# Mutating a minibinder against an anti-sigma factor antagonist

The starting design was a 76-residue minibinder with three helices, modelled against an anti-sigma factor antagonist.

Target sequence: MQVIESGVEDLNLAALEGRLDTATVPAVEQDLLALVKGKGLVLDLSGVRFVSSAGLRVLLKAAKAARAGGSGFAACGLQPAVHEVFEIGGFLQIIPTFATRGEAIAALR

Starting binder sequence: NPNPNSPLARRLRRIIRRLRRRSRRLRRRILYGDEGAEEETEEEKAYFESDEEFLAEIYESPSDEAAAARALLAAA

This is the structural model for those sequences.
């Protein structure tokens, strides 16, 4: 997971690559939750080829934490396979998604 | 264009139903604090791993059959 300067003081930006699944979730879960609780988070998924049920669980925890703390949470750059998983899971209505980092940042600022 | 009654279409509909049901359960537990939040059994984990691997194969395959399957997923 790479933390990136967002250009906005109240917003974290992070990028993931590869897979978000049972094998990879333990390495990133606490960092994602800390980022969203700190000030808000745009999560760039453009490098992510696959999200499993374990990945969806972490994203739900992040969305809950953002709602509880009044911070924003959004994703961007979903590849078609990941977008379909979000759609099947009903997550498009829970996690705002955008085509680019810039759009997601603008929506949360 | 895809045949909605093909064996592949039926398998995809079953996979989609299972994933939707699991996702609804997860959403209720995590977002709404559903009572009786139970851990997944090893059997449930195996079913979802099989479903997840099949979906990954569909999205990675260049075949016309996989492309038709992806179209069915997008329509569902």
């Amino acid at each position: 997971m790479q933390v990136i300067e967002s250009g906005v003081e109240d917003l974290n930006l992070a990028a993931l690559e590869g897979r978000l699944d049972t094998a990879t979730v333990p390495a990133v879960e606490q960092d994602l939750l800390a980022l969203v609780k700190g000030k808000g988070l745009v999560l760039d998924l453009s490098g992510v080829r696959f999200v499993s049920s374990a990945g969806l669980r972490v994203l739900l925890k992040a969305a809950k934490a953002a709602r509880a703390g009044g911070s924003g949470f959004a994703a961007c750059g979903l590849q078609p396979a990941v977008h379909e998983v979000f759609e099947i899971g009903g997550f498009l209505q829970i996690i705002p998604t955008f085509a680019t980092r810039g759009e997601a940042i603008a929506a949360l600022r | 264009n895809p045949n909605p009654n093909s064996p592949l279409a039926r398998r995809l509909r079953r996979i989609i139903r299972r994933l939707r049901r699991r996702s609804r359960r997860l959403r209720r537990r995590i977002l709404y604090g559903d009572e009786g939040a139970e851990e997944e059994t090893e059997e449930e984990k195996a079913y979802f791993e099989s479903d997840e691997e099949f979906l990954a194969e569909i999205y990675e395959s260049p075949s016309d059959e996989a492309a038709a399957a992806r179209a069915l997923l997008a329509a569902a």

Every structure and binding outcome here came from computation rather than experiment.

On the binder's first helix, I16 and R20 lay against target I88, while L26, R27, I30 and L31 covered a patch around target L60, F91 and I94. On the second helix, E52 and A56 met target F50, E52 hydrogen-bonded to target S53, and Y59 rested on target P80, A81 and E84.

Each trial mutated the best design so far, called the template, and was compared with it. All mutations are in the binder.

## Trial 1: L73I and A74G

L73I and A74G, in the third helix, were predicted to be tolerated, with no clear change in binding. I73 sat more fully against target E84 than leucine had, and G74 just brushed the same residue. These small adjustments brought no advantage, so the starting design remained the template.

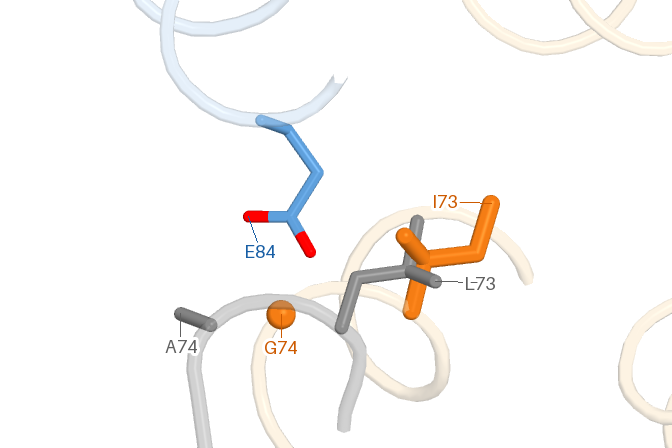
L73I and A74G near target E84, with old side chains gray, new ones orange and target residues blue. Only one of the repeated predictions is pictured each time, with dashes for its possible hydrogen bonds; the text follows the consensus of the predictions, so the two can differ.

## Trial 2: L26K and Y59F

Combining L26K in the first helix with Y59F in the second was predicted to be severely damaging. L26 had lain against target R57 and L60, and Y59 against target P80, A81 and E84. The variant could not be placed reliably. Lysine beside an arginine and a leucine is a plausible culprit, but the lost tyrosine hydroxyl may also have mattered. Both mutations were dropped.

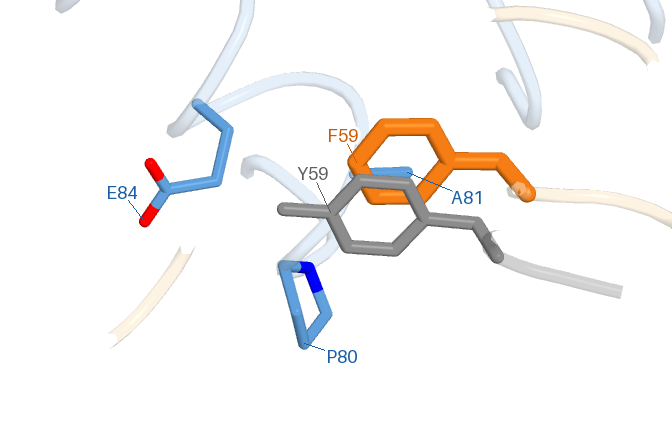
Y59F with target P80, A81 and E84.

## Trial 3: L19F and Y32F

The first-helix pair L19F and Y32F was predicted to be tolerated. L19 had only grazed target I88, whereas the larger F19 reached target L56, V85 and I88. Position 32 had no consistent contact with either ring. Binder E60 gained a salt bridge to target R49, and binder E52 left target F50. Extra hydrophobic contact brought no net benefit, and the template stayed.

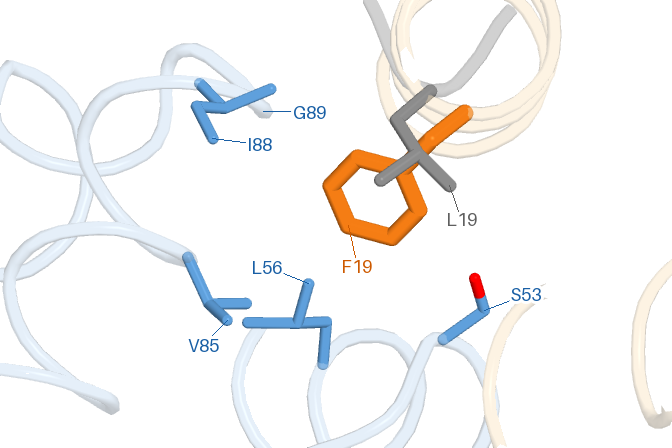
L19F among target S53, L56, V85, I88 and G89.

## Trial 4: R27I and L73M

With R27I and L73M, the design was predicted to bind more tightly. In the first helix, I27 kept arginine's contacts with target L60, F91 and I94 but gave up its hydrogen bond to the target G89 backbone. In the third, M73 settled against target E84.

Isoleucine probably suited the nonpolar patch better, since burying a charge is costly, although neither mutation was tested alone. Both entered the template.

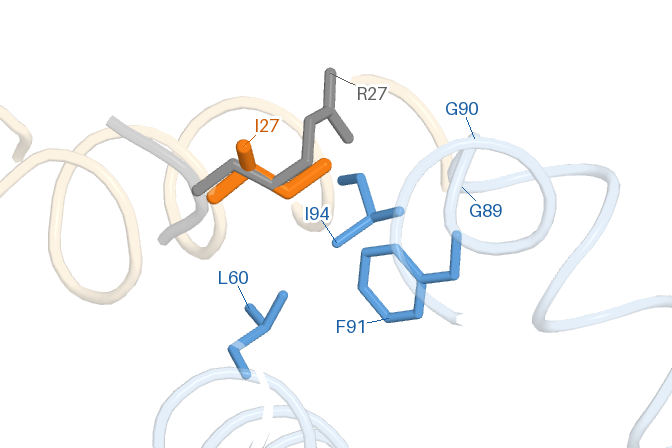
R27I beside target L60, G89, G90, F91 and I94.

## Trial 5: I16F and L31Q

Introducing I16F and L31Q into the first helix was predicted to be damaging. F16 touched target I88, as isoleucine had. L31 had lain against target A63, K64, R67 and I94; Q31 kept I94, touched L60, and hydrogen-bonded to R67 and the L60 backbone. Those bonds may not have repaid the loss of nonpolar packing, though F16 could share the blame. Neither was kept.

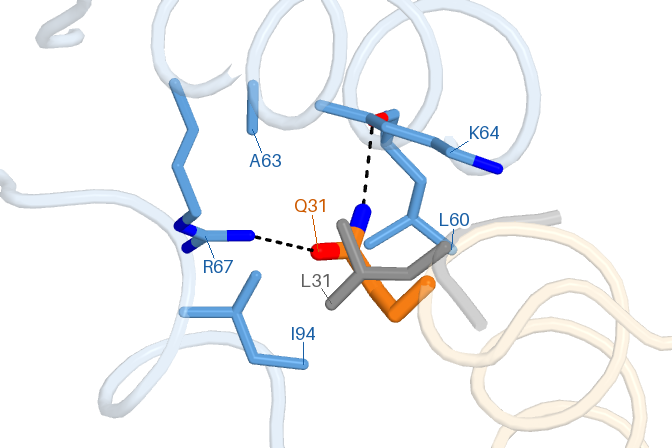
L31Q with target L60, A63, K64, R67 and I94.

## Trial 6: E52T

On its own, E52T was predicted to be advantageous. This second-helix glutamate had touched target F50 and S52. Threonine kept only F50, but binder F48, a turn away, now lay against target S52, S53 and L56. The shorter, uncharged side chain may have let that ring settle in, a reminder that a mutation can act through its neighbors. T52 joined the template.

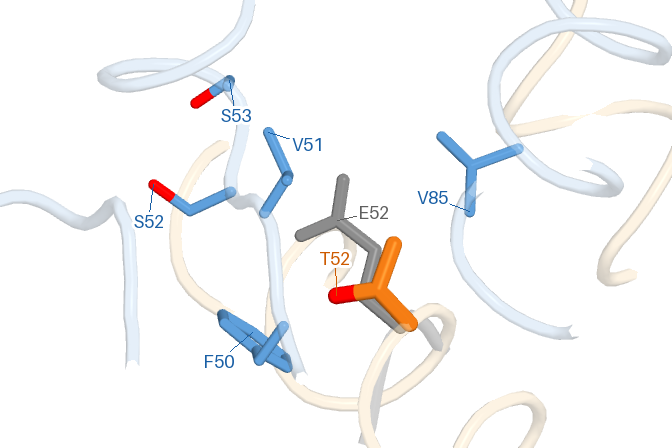
E52T near target F50, V51, S52, S53 and V85.

## Trial 7: L19A and L55K

The variant carrying L19A and L55K was predicted to bind far more weakly. L19 had rested on target I88, and L55, in the second helix, had lightly touched target A81, V85 and I88. No dependable binding arrangement emerged. Shrinking one leucine and charging the other may have disrupted this nonpolar region or the binder's own core. The pair was discarded.

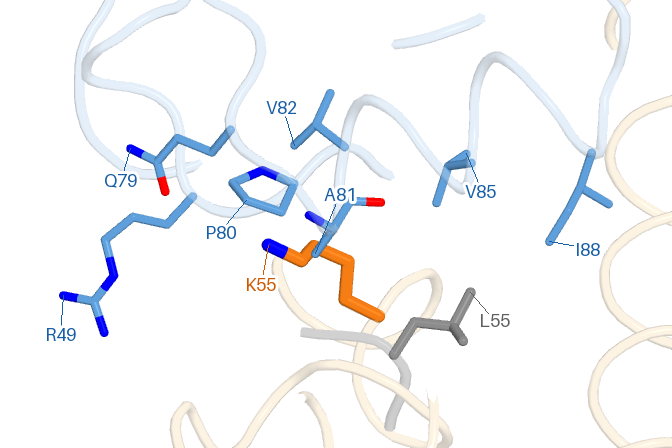
L55K, with the variant laid onto the earlier design's pose, near target A81, V85 and I88.

## Trial 8: Y32Q

Y32Q, late in the first helix, was predicted to be damaging. Tyrosine had only skimmed target R67, and glutamine had no lasting contact. Binder L31 lost target A63, while binder L26 moved from target S53 to L56, R57 and L60. The ring may have helped position the helix, but the contacts do not clearly explain the decline. Y32 stayed.

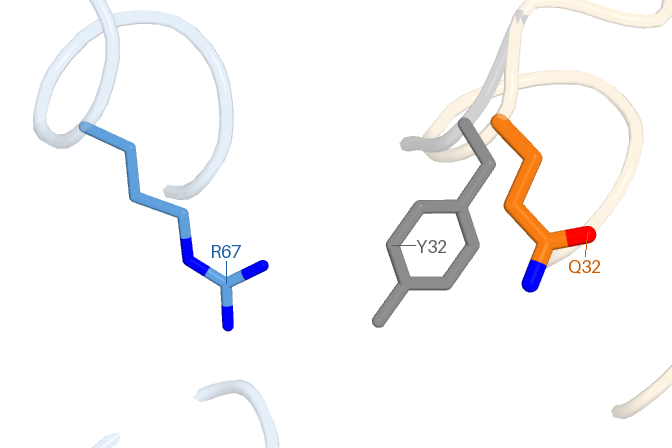
Y32Q beside target R67.

## Trial 9: F48L and E53F

Together, the second-helix mutations F48L and E53F were predicted to be highly damaging. F48 had covered target S52, S53 and L56, whereas leucine made only glancing contact with target S53 and R57. Binder E53 had formed a salt bridge with target R19 and touched target F50; F53 lost both and met target S53 instead. Either loss could have been costly, and the template was unchanged.

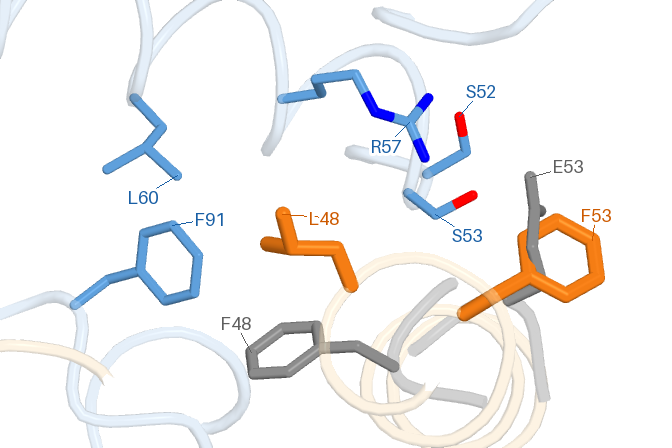
F48L and E53F, with the old binder laid onto the new pose, near target S52, S53 and R57.

## Trial 10: Y32F and A56K

Much weaker binding was predicted for Y32F with A56K. F32 grazed target R67 as tyrosine had. In the second helix, K56 pressed against target R49 and A81, which alanine had scarcely reached. Y32F had been tolerated in trial 3, so suspicion falls on the lysine, though the template and partner mutation differed there. Neither was retained.

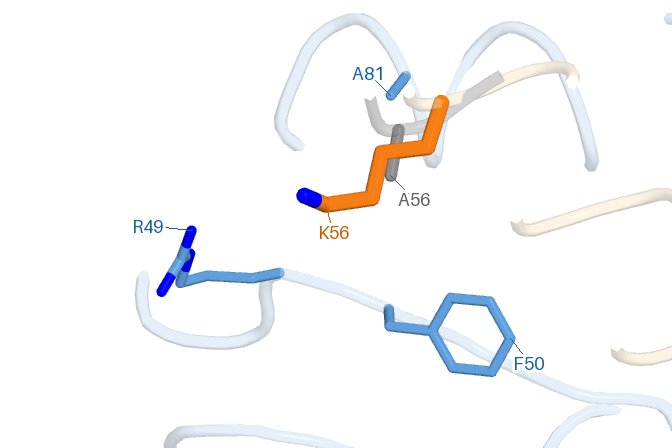
A56K with target R49, F50 and A81.

## Trial 11: L31M and F48L

L31M paired with F48L was predicted to be strongly damaging. M31 preserved leucine's contacts with target A63, K64, R67 and I94 and added L60. L48 touched target S53 but lost the ring's contacts with target S52 and L56. Both variants containing F48L had now fallen sharply, suggesting that the broad aromatic face mattered, although F48L was never isolated. The template stood.

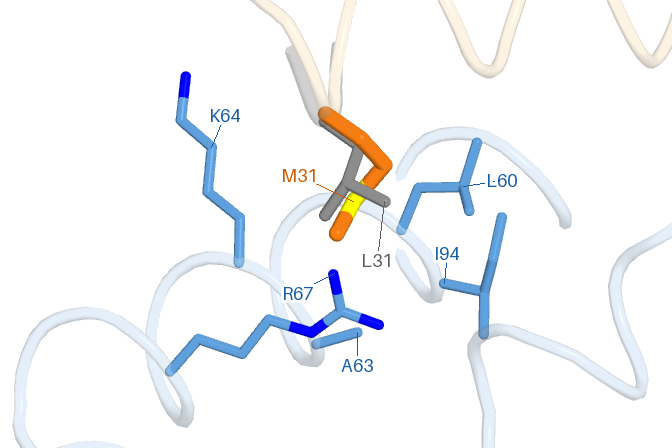
L31M among target L60, A63, K64, R67 and I94.

## Trial 12: R22F and E49D

R22F and E49D gave a design predicted to bind more tightly. In the first helix, R22 had no stable contact in this template, but F22 lay against target S53. In the second, E49 had touched target F50; the shorter D49 met target S52 and hydrogen-bonded to the side chain and backbone of target S53.

Target S53 lies at the start of a helix, where exposed backbone NH groups welcome a carboxylate. That may explain part of the gain, and F22 may have contributed too. Both were carried forward.

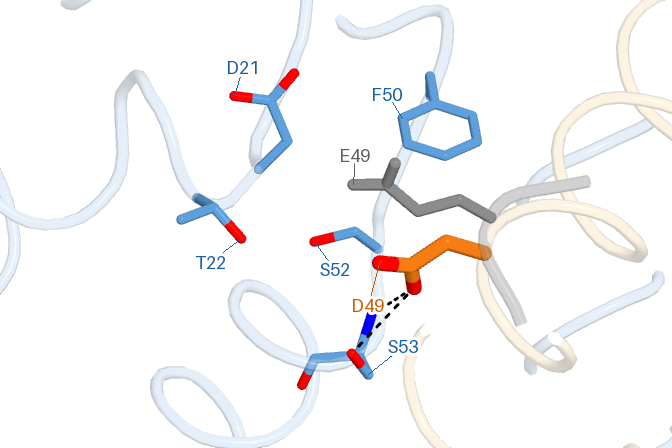
E49D near target F50, S52 and S53.

## Trial 13: L55V

Though chemically conservative, L55V was predicted to be very damaging. Leucine had brushed target A81, V85 and I88, and valine no longer reached I88. The binder shifted on the target, with its F22 leaving target S53 and its L26 leaving target L56. As trial 7 also hinted, L55 probably supported the overall fit more than its light contacts implied. Valine is shorter and less suited to helices. L55 was kept.

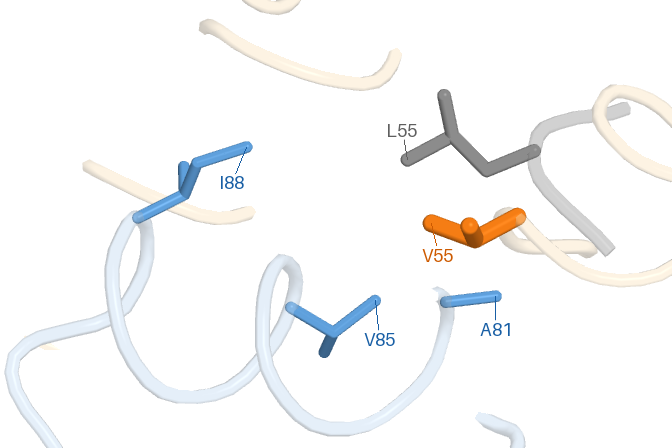
L55V beside target A81, V85 and I88.

## Trial 14: L19Y and D49Y

The double mutant L19Y and D49Y was predicted to bind much more weakly. Y19 kept target I88, added G89 and hydrogen-bonded to the V85 backbone. Y49 hydrogen-bonded to target R19 and touched target F50 and S52, but aspartate's bonds to target S53 were gone. Their loss is a plausible cause, since a ring at binder position 19 had been tolerated earlier, though Y19's hydroxyl could also have hurt. Both were set aside.

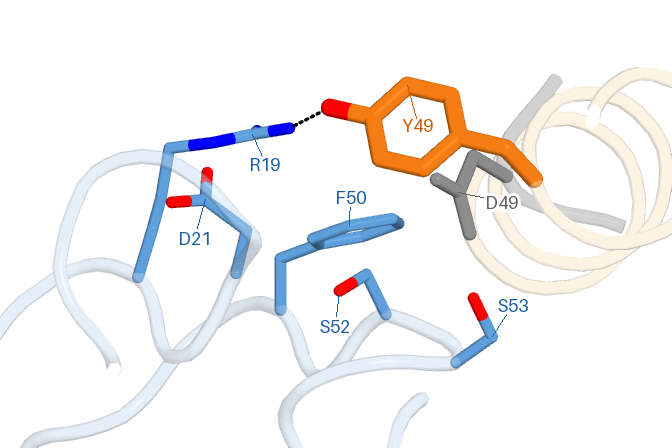
D49Y with target R19, D21, F50, S52 and S53.

## Trial 15: R20E

Reversing a first-helix charge with R20E was predicted to be tolerated, leaving binding about the same. Glutamate lay against target I88 just as arginine had. That contact probably relied on the hydrocarbon stem they share, rather than the charged tip. The template kept R20.

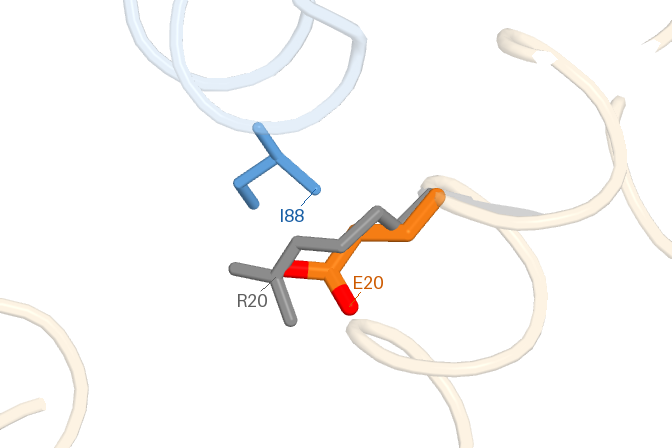
R20E beside target I88.

## Trial 16: E40P and A56R

The combination of E40P and A56R was predicted to be advantageous. In the loop after the first helix, E40 had no persistent contact. P40 grazed target R57, and neighboring binder E39 gained a salt bridge to it, perhaps because proline restrained the loop. R56 lay against target R49 and F50, where alanine had only skimmed R49 and A81.

R56 also brought positive charge close to target R19 and R49, so charge alone is an unconvincing explanation for the lysine result in trial 10. Arginine's flat guanidinium group may pack better here, or P40 may have supplied the gain. Both mutations were adopted.

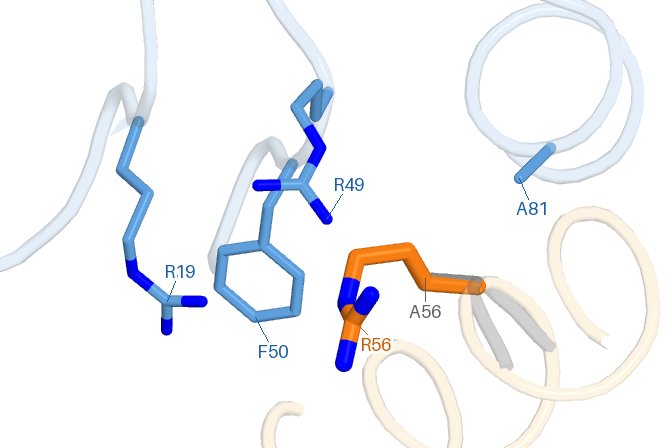
A56R among target R19, R49, F50 and A81.

## The resulting design

The best design overall came from trial 16 and carried R22F, R27I, E40P, E49D, E52T, A56R and L73M. It was predicted to bind far more tightly than the start, with a confidently modelled interface.

Final binder sequence: NPNPNSPLARRLRRIIRRLRRFSRRLIRRILYGDEGAEEPTEEEKAYFDSDTEFLREIYESPSDEAAAARALMAAA

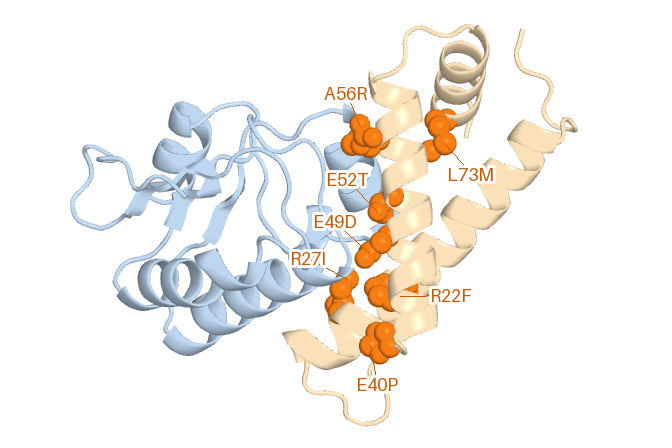
The whole final complex, with the target pale blue, the binder pale orange and side chains that differ from the start as orange spheres.

## What this target wants from a binder

The predictions favored nonpolar side chains from the first helix, with binder L26, I27, I30 and L31 covering the patch around target L60, F91 and I94, and binder I16 and L19 meeting target I88. Around target S52 and S53, they favored binder F22 and F48, the short carboxylate of D49, and the small, neutral T52 beside target F50. Binder E39, E53 and E60 paired with target R57, R19 and R49, respectively, while binder Y59 and M73 met target E84. Binder position 20 accepted either charge.

The clearest things to avoid, because they were tested alone, were valine in place of binder L55 and glutamine in place of Y32. Evidence from paired mutations also argued against lysine at binder position 26, 55 or 56, glutamine at 31, leucine at 48 and tyrosine at 49. Added contacts alone did not ensure tighter predicted binding, and residues that hardly touched the target could still matter.